Biochemist: A proline sits within a helix of our target, the bacterial small ribosomal subunit protein bS20, where a nanobody is modelled to bind.

The target sequence is: MANHRSAEKRDRQSIKRRERNRSRVSRLRTQIKKLRAAVEAGEQDKAREMLPGTLGLIDRTAQKGAIHANAAARRKSRLTKLVQGAQG

The starting nanobody is: QVQLQESGGGLVQPGGSLRLSCAASGFTLNNYVTYWVRQAPGEGREWVSVIGPGGSFIYYADSVKGRFTIARDNVKNTLYLLMDSLKSDDTAVYYCAAMAIIGDYPSSYTHWGQGTQVTVSS

In silico complex, binder last:
Amino acid sequence: MANHRSAEKRDRQSIKRRERNRSRVSRLRTQIKKLRAAVEAGEQDKAREMLPGTLGLIDRTAQKGAIHANAAARRKSRLTKLVQGAQG
Amino acid sequence: QVQLQESGGGLVQPGGSLRLSCAASGFTLNNYVTYWVRQAPGEGREWVSVIGPGGSFIYYADSVKGRFTIARDNVKNTLYLLMDSLKSDDTAVYYCAAMAIIGDYPSSYTHWGQGTQVTVSS
Repeated sequence: MANHRSAEKRDRQSIKRRERNRSRVSRLRTQIKKLRAAVEAGEQDKAREMLPGTLGLIDRTAQKGAIHANAAARRKSRLTKLVQGAQG
Repeated sequence: QVQLQESGGGLVQPGGSLRLSCAASGFTLNNYVTYWVRQAPGEGREWVSVIGPGGSFIYYADSVKGRFTIARDNVKNTLYLLMDSLKSDDTAVYYCAAMAIIGDYPSSYTHWGQGTQVTVSS
């Protein structure tokens, strides 16, 4: 009984962490969608400006455990090629 | 005050090497996504290489991979671009940049240097 309050605190922190991770993935998908849309629209300067921030966000999302490291590496590589392939 | 200052550009022959430096003051580079872009005459800006906070990732544009190396010296608070096997297509003004990830978003503000000219000609 004396440790019940500590277990509840840890449960609330775990729930908040999981919800933050879901929010991180949703925000990452939105950022990637914007970058892809810029490439598709021929907005090459915008896409190039967005790339470093998008790479950083993918990396941070993986470091927080919201996506697997292998998925993050594939995503970073594919987006880099997408932006650079459009421009040479 | 926050500043980035590039140096190390110059005239070099094809096949030559240069080391660009980007010294930061007023903030700690290691906490930022730090990167190099370049702009050739009449062209848009092209990102060249990026290093994540704490060195967590490094990527290169395909056009420079295997020839350029990005590095960060946290003691000197300086970002470097080591350029080998330079080609005429590498001629450009090179800028360093730093951007924070604030919460779960890239910062809307990027710190930029003033640029340093690299000219590769025979």

How do they meet?

Structural biologist: Numbering sequentially along each chain, that proline is target Pro52, touched by the binder's CDR1 residues Val33 and Tyr35. CDR2 lies near target Leu55, Asp59 and Lys76, while CDR3 reaches target Gly53, Arg60, Arg24 and Arg27. All structures and effects on binding here are computed, not measured. Each trial modifies the reference, meaning the best design so far.

Biochemist: What happens to binding when the binder carries Tyr35Ile/Pro106Ser?

Structural biologist: Predicted binding deteriorates, so the start remains the reference. There, binder Tyr35 rests against target Pro52, and binder Pro106 against target Gly53. Replacing both rings may loosen that fit, but the variant cannot be placed reliably, and neither substitution can be blamed alone.

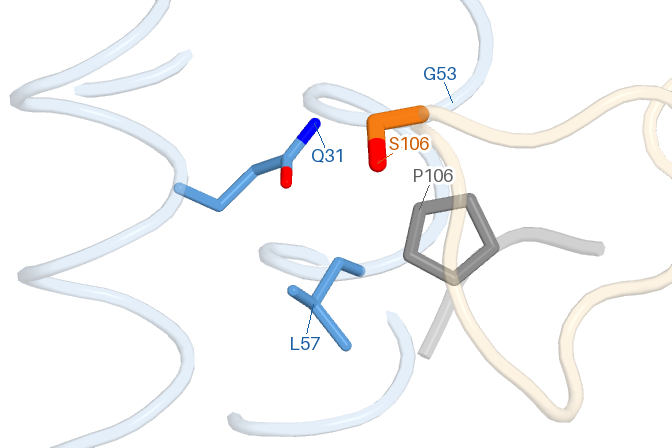
Pro106Ser overlaid on the earlier pose near target Gln31, Gly53 and Leu57, with the old side chain gray, the new one orange and target residues blue. Dashes in these pictures mark polar contacts in a single prediction; only those that persist from model to model count as bonds in the text.

Biochemist: After Gly103Tyr, how well does it bind?

Structural biologist: Better than before, by prediction, and this becomes the reference. Binder Gly103, in CDR3, makes a backbone hydrogen bond to target Arg60, whereas tyrosine lies against target Leu57 and Arg60. That packing may compensate here for the salt bridge and hydrogen bond that binder Asp104 and Tyr105, respectively, lose with target Arg27.

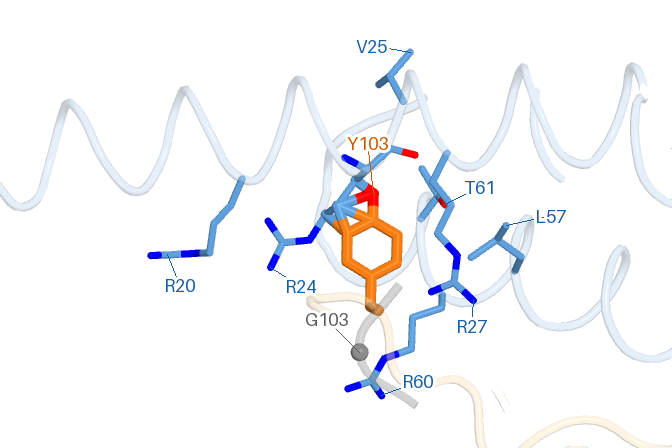
Gly103Tyr among target residues including Arg24, Arg27, Leu57 and Arg60.

Biochemist: Is Tyr35Glu/Ile102Gln a better binder, a worse one, or equivalent?

Structural biologist: A far worse one in the model, with no dependable placement. In the reference, binder Tyr35 touches target Pro52, and the backbone of binder Ile102 bonds to target Arg27. A carboxylate may be a poor partner for the nonpolar proline ring, though the glutamine could also contribute.

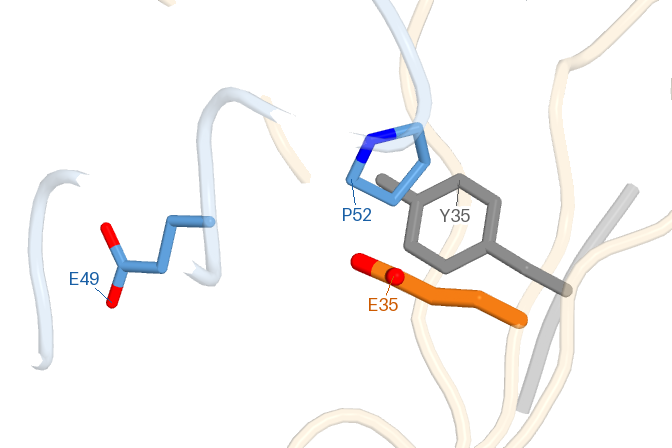
Tyr35Glu beside target Glu49 and Pro52.

Biochemist: What happens to affinity when Met99Ile/Tyr105Arg is introduced into CDR3?

Structural biologist: Predicted affinity rises, and both substitutions carry forward. Binder Ile99 keeps methionine's contact with target Gly53. Binder Tyr105 has a backbone hydrogen bond to target Arg27, whereas arginine puts a like charge nearby, which hardly explains a gain. Elsewhere, binder Asp62 gains a backbone hydrogen bond to target Gln84, and binder Pro106 meets target Gln31, so the overall seating may improve.

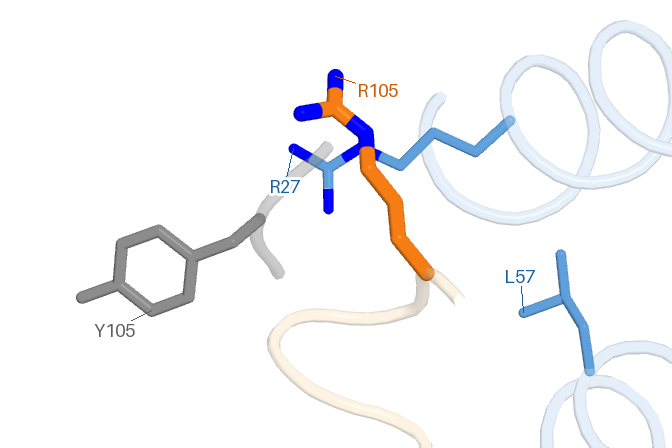
Tyr105Arg near target Arg27 and Leu57, with the old binder overlaid on the new pose.

Biochemist: What does Ile99Leu/Arg105Gly do to affinity?

Structural biologist: It reduces the computed affinity, so the reference stands. Binder residue 99 shifts from target Gly53 to Pro52, and Gly105 has no stable partner. Despite some new contacts elsewhere, binder Asp104 and Pro106 lose their packing with target Arg24 and Gln31, respectively. Removing the like charge is apparently not enough to offset this rearrangement.

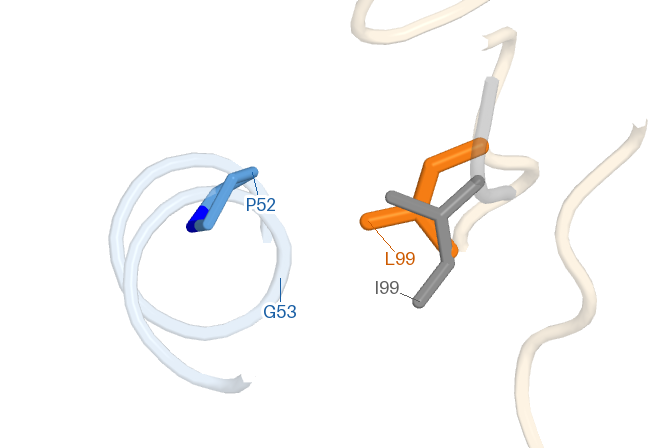
Ile99Leu beside target Pro52 and Gly53.

Biochemist: Does Tyr103Phe help or hurt?

Structural biologist: Neither: predicted binding is about the same, and tyrosine stays. In the current reference, binder Tyr103 bonds to target Arg27 through its backbone, while phenylalanine only grazes that arginine. The tyrosine hydroxyl seems to add little here.

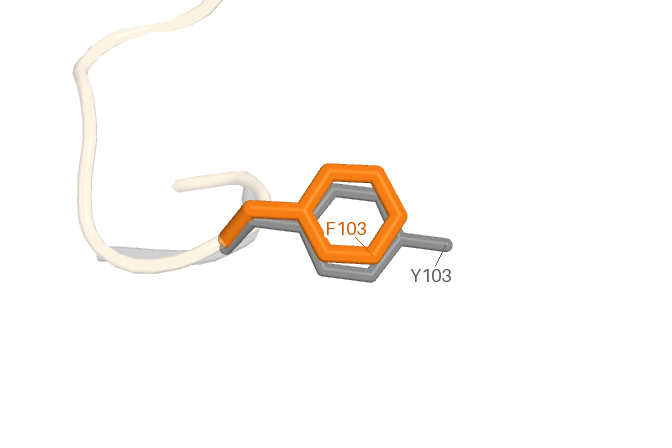
Tyr103Phe, with no target residue near enough to be drawn.

Biochemist: What happens to binding with Val33Tyr/Ser56His?

Structural biologist: It is predicted to deteriorate sharply. In the reference, binder Val33 sits against target Pro52, and binder Ser56, in CDR2, hydrogen-bonds to target Asp59. Both replacements are much bulkier and may crowd these close contacts, although the variant's position is too uncertain to confirm that.

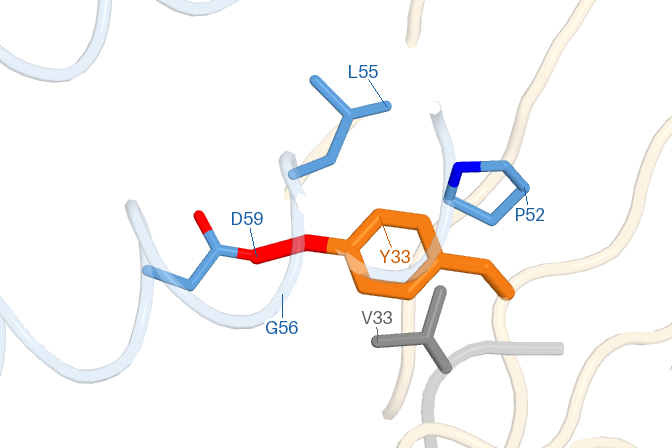
Val33Tyr near target Pro52, Leu55, Gly56 and Asp59.

Biochemist: After Ile101Asn, how well does the nanobody bind?

Structural biologist: Far less well, according to the prediction. Binder Ile101, in CDR3, covers target Gly56, Leu57 and Arg60, while asparagine makes no lasting contact. Binder Tyr103 picks up target Leu57 and Arg60, but binder Ile99 loses target Gly53, and binder Asp104 loses its salt bridge to target Arg24. This single substitution suggests that a hydrophobic side chain here anchors much of the loop.

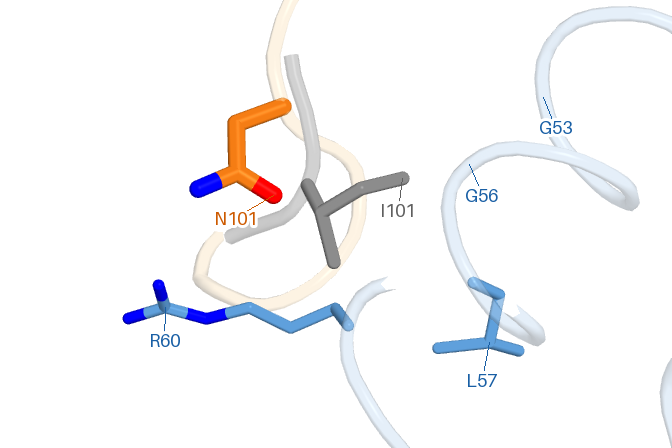
Ile101Asn facing target Gly53, Gly56, Leu57 and Arg60.

Biochemist: How does Ile99Ser rate: better, worse, or equivalent?

Structural biologist: Far worse in predicted binding, with no well-defined complex. Binder Ile99 lies over target Gly53. Glycine leaves a helix's backbone exposed for a nonpolar partner to cover, and serine is probably too small and polar for that job.

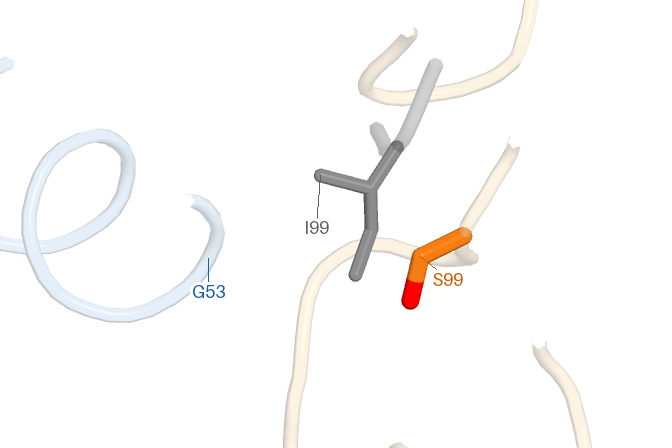
Ile99Ser opposite target Gly53.

Biochemist: What happens to affinity when Phe57Met/Tyr59Phe enters CDR2?

Structural biologist: Modelled affinity falls steeply. Binder Phe57 spans target Leu55, Gly56, Asp59 and Lys76, of which methionine keeps only Asp59. Binder residue 59 retains target Lys76, Ser77 and Thr80 but loses Leu55. Other losses include the hydrogen bond from binder Ser56 to target Asp59. The missing ring at 57 is my suspect, though it is not tested alone.

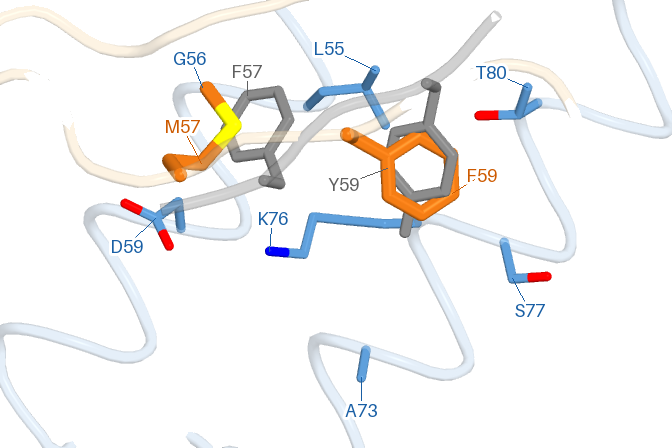
Phe57Met/Tyr59Phe among target residues including Leu55, Gly56, Asp59, Lys76 and Thr80.

Biochemist: What does Val33Ile/Pro106Gly do to affinity?

Structural biologist: It greatly reduces the expected affinity and leaves the binding geometry unresolved. In the reference, binder Val33 meets target Pro52, and binder Pro106 meets target Gln31 and Gly53. Glycine could slacken CDR3 while removing that packing, or isoleucine's extra carbon could crowd the target proline.

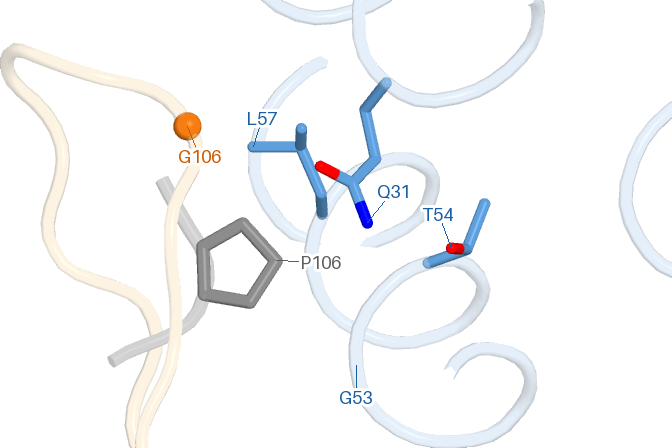
Pro106Gly overlaid on the earlier pose near target Gln31, Gly53, Thr54 and Leu57.

Biochemist: Does Val33Gln/Tyr35Ile help or hurt?

Structural biologist: It hurts predicted binding badly. Both original CDR1 residues lean on target Pro52, and the variant has no trustworthy placement. Proline rings pair well with aromatic faces and nonpolar groups, so adding an amide while removing the aromatic ring plausibly spoils the match.

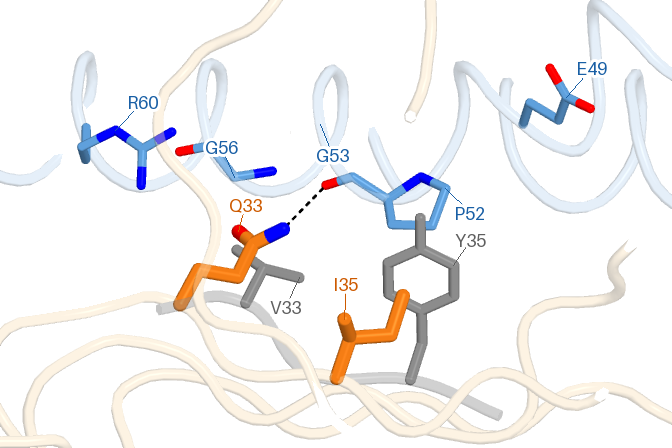
Val33Gln/Tyr35Ile with target residues including Glu49, Pro52 and Gly53.

Biochemist: What happens to binding when the binder carries Phe57Val/Asp104Tyr?

Structural biologist: Computed binding deteriorates severely, and the new contacts cannot be assigned. Valine lacks the reach of binder Phe57 across target Leu55, Gly56, Asp59 and Lys76. Tyrosine cannot reproduce the salt bridge from binder Asp104 to target Arg24. Either change could account for the drop.

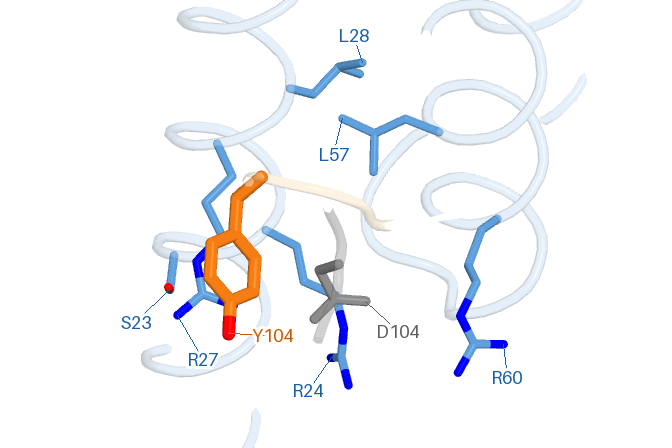
Asp104Tyr overlaid on the earlier pose near target residues including Arg24, Arg27 and Arg60.

Biochemist: After Tyr59Phe/Tyr103Gly, how well does it bind?

Structural biologist: It is predicted to bind better, and becomes the reference. Binder Phe59 touches target Leu55, Lys76, Ser77 and Thr80 just as tyrosine does, and binder Gly103 keeps the backbone hydrogen bond to target Arg27. These unchanged contacts do not explain the gain. Position 103 is back to its starting residue, so the ring that helps in an earlier background appears dispensable in this one.

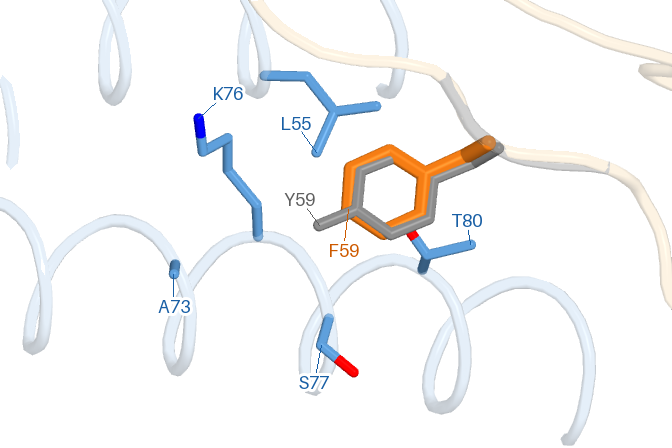
Tyr59Phe beside target Leu55, Ala73, Lys76, Ser77 and Thr80.

Biochemist: Does Phe59Thr make a better, worse, or equivalent binder?

Structural biologist: A worse one, by prediction. Threonine keeps target Thr80 but no longer reaches Leu55, Lys76 or Ser77, and a new contact between binder Val50 and target Pro52 does not make up the difference. Bridging this helical surface seems to take the breadth of an aromatic ring.

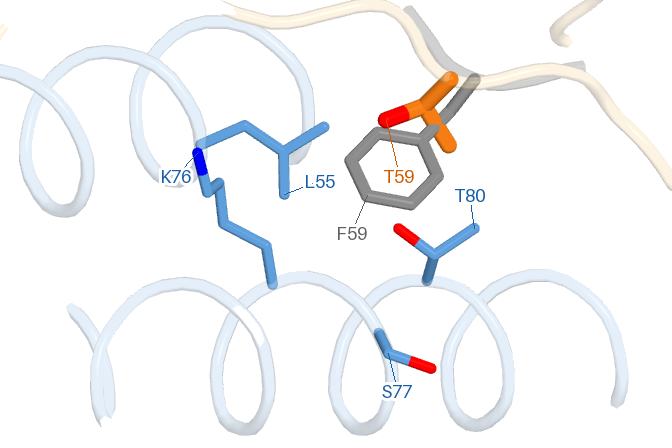
Phe59Thr beside target Leu55, Lys76, Ser77 and Thr80.

Biochemist: What happens to affinity with Ser56Ile/Arg105Ile?

Structural biologist: Predicted affinity falls a long way, and no convincing arrangement emerges. Isoleucine lacks the hydroxyl with which binder Ser56 can bond to target Asp59. The substitution at 105 removes a positive charge near target Arg27, but any relief is apparently outweighed. Their separate effects are unknown.

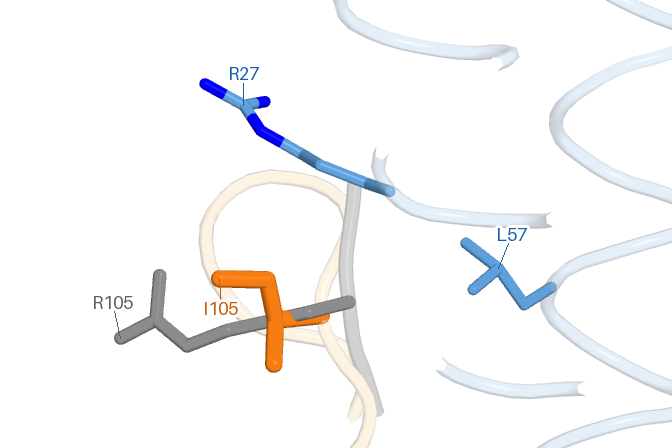
Arg105Ile near target Arg27 and Leu57.

Biochemist: What does Phe59Tyr/Asp104Pro do to affinity?

Structural biologist: It reduces modelled affinity. Binder residue 59 keeps the same neighbours, while residue 104 trades its salt bridge with target Arg24 for simple contact with Arg27. Losing the charge pair is a plausible cost, but the restored hydroxyl at 59 may matter too.

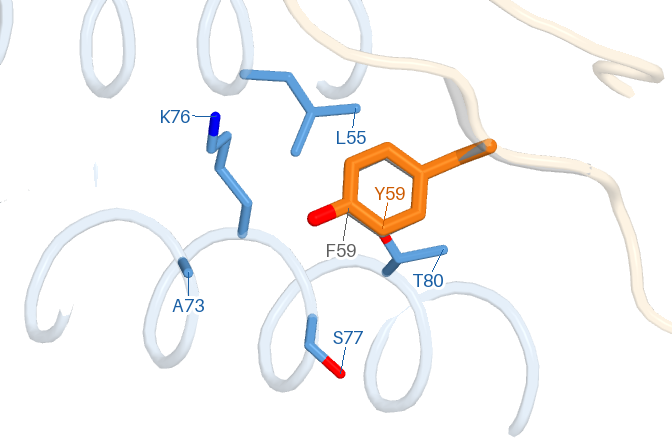
Phe59Tyr beside target Leu55, Ala73, Lys76, Ser77 and Thr80.

Biochemist: Does Val33Ile/Ile101Glu help or hurt?

Structural biologist: It hurts greatly in the prediction, leaving the complex ill-defined and the reference unchanged. Binder Ile101 nestles against target Gly56, Leu57 and Arg60, with a backbone hydrogen bond to that arginine. Glutamate might seem suited to an arginine neighbour, but probably puts charge where nonpolar packing is needed. Enlarging binder Val33 beside target Pro52 could add to the damage.

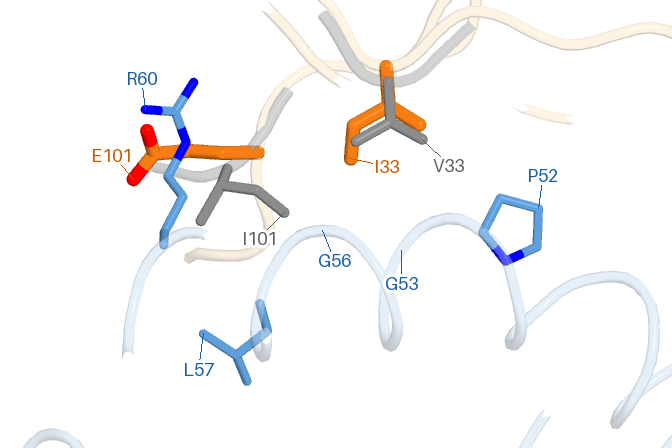
Val33Ile/Ile101Glu near target Pro52, Gly53, Gly56, Leu57 and Arg60.

Biochemist: Which design ranks best overall?

Structural biologist: The one that differs from the start by Tyr59Phe/Met99Ile/Tyr105Arg. Its predicted binding is far better than the start's, and its interface is modelled with confidence.

Its sequence is: QVQLQESGGGLVQPGGSLRLSCAASGFTLNNYVTYWVRQAPGEGREWVSVIGPGGSFIFYADSVKGRFTIARDNVKNTLYLLMDSLKSDDTAVYYCAAIAIIGDRPSSYTHWGQGTQVTVSS

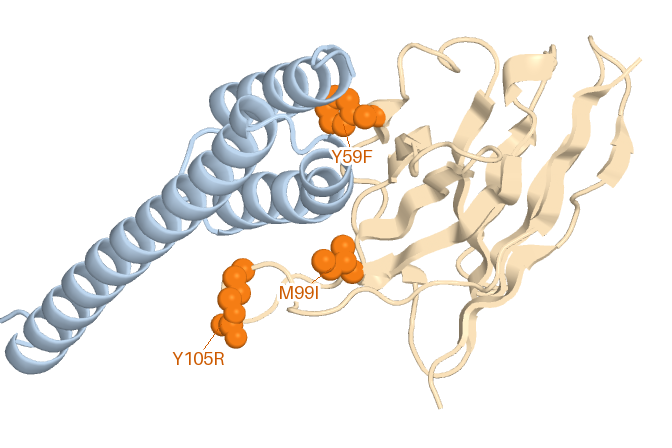
The whole final complex, with the target pale blue, the binder pale orange and side chains that differ from the start as orange spheres.

Biochemist: So what does this target want from a binder?

Structural biologist: The predictions favor nonpolar cover for its helices. Single substitutions make the clearest case for binder Ile99 over target Gly53, binder Ile101 over target Gly56, Leu57 and Arg60, and an aromatic ring at binder position 59, reaching from target Leu55 to Thr80.

Paired substitutions give softer support to the binder's Val33 and Tyr35 around target Pro52, its broad Phe57 and its rigid Pro106. The same goes for the polar links from binder Ser56 to target Asp59 and from binder Asp104 to target Arg24. Framework Trp47 contacts target Leu51, Thr80 and Gln84, but is never varied. Binder position 103 accepts glycine or an aromatic ring, depending on context, and Arg105 is tolerated despite the positive charge nearby.

The predictions argue against small or polar replacements at binder positions 59, 99 and 101 and, more tentatively, against extra bulk at 33 or 56, removing the rings at 35, 57 or 106, and giving up the negative charge at 104.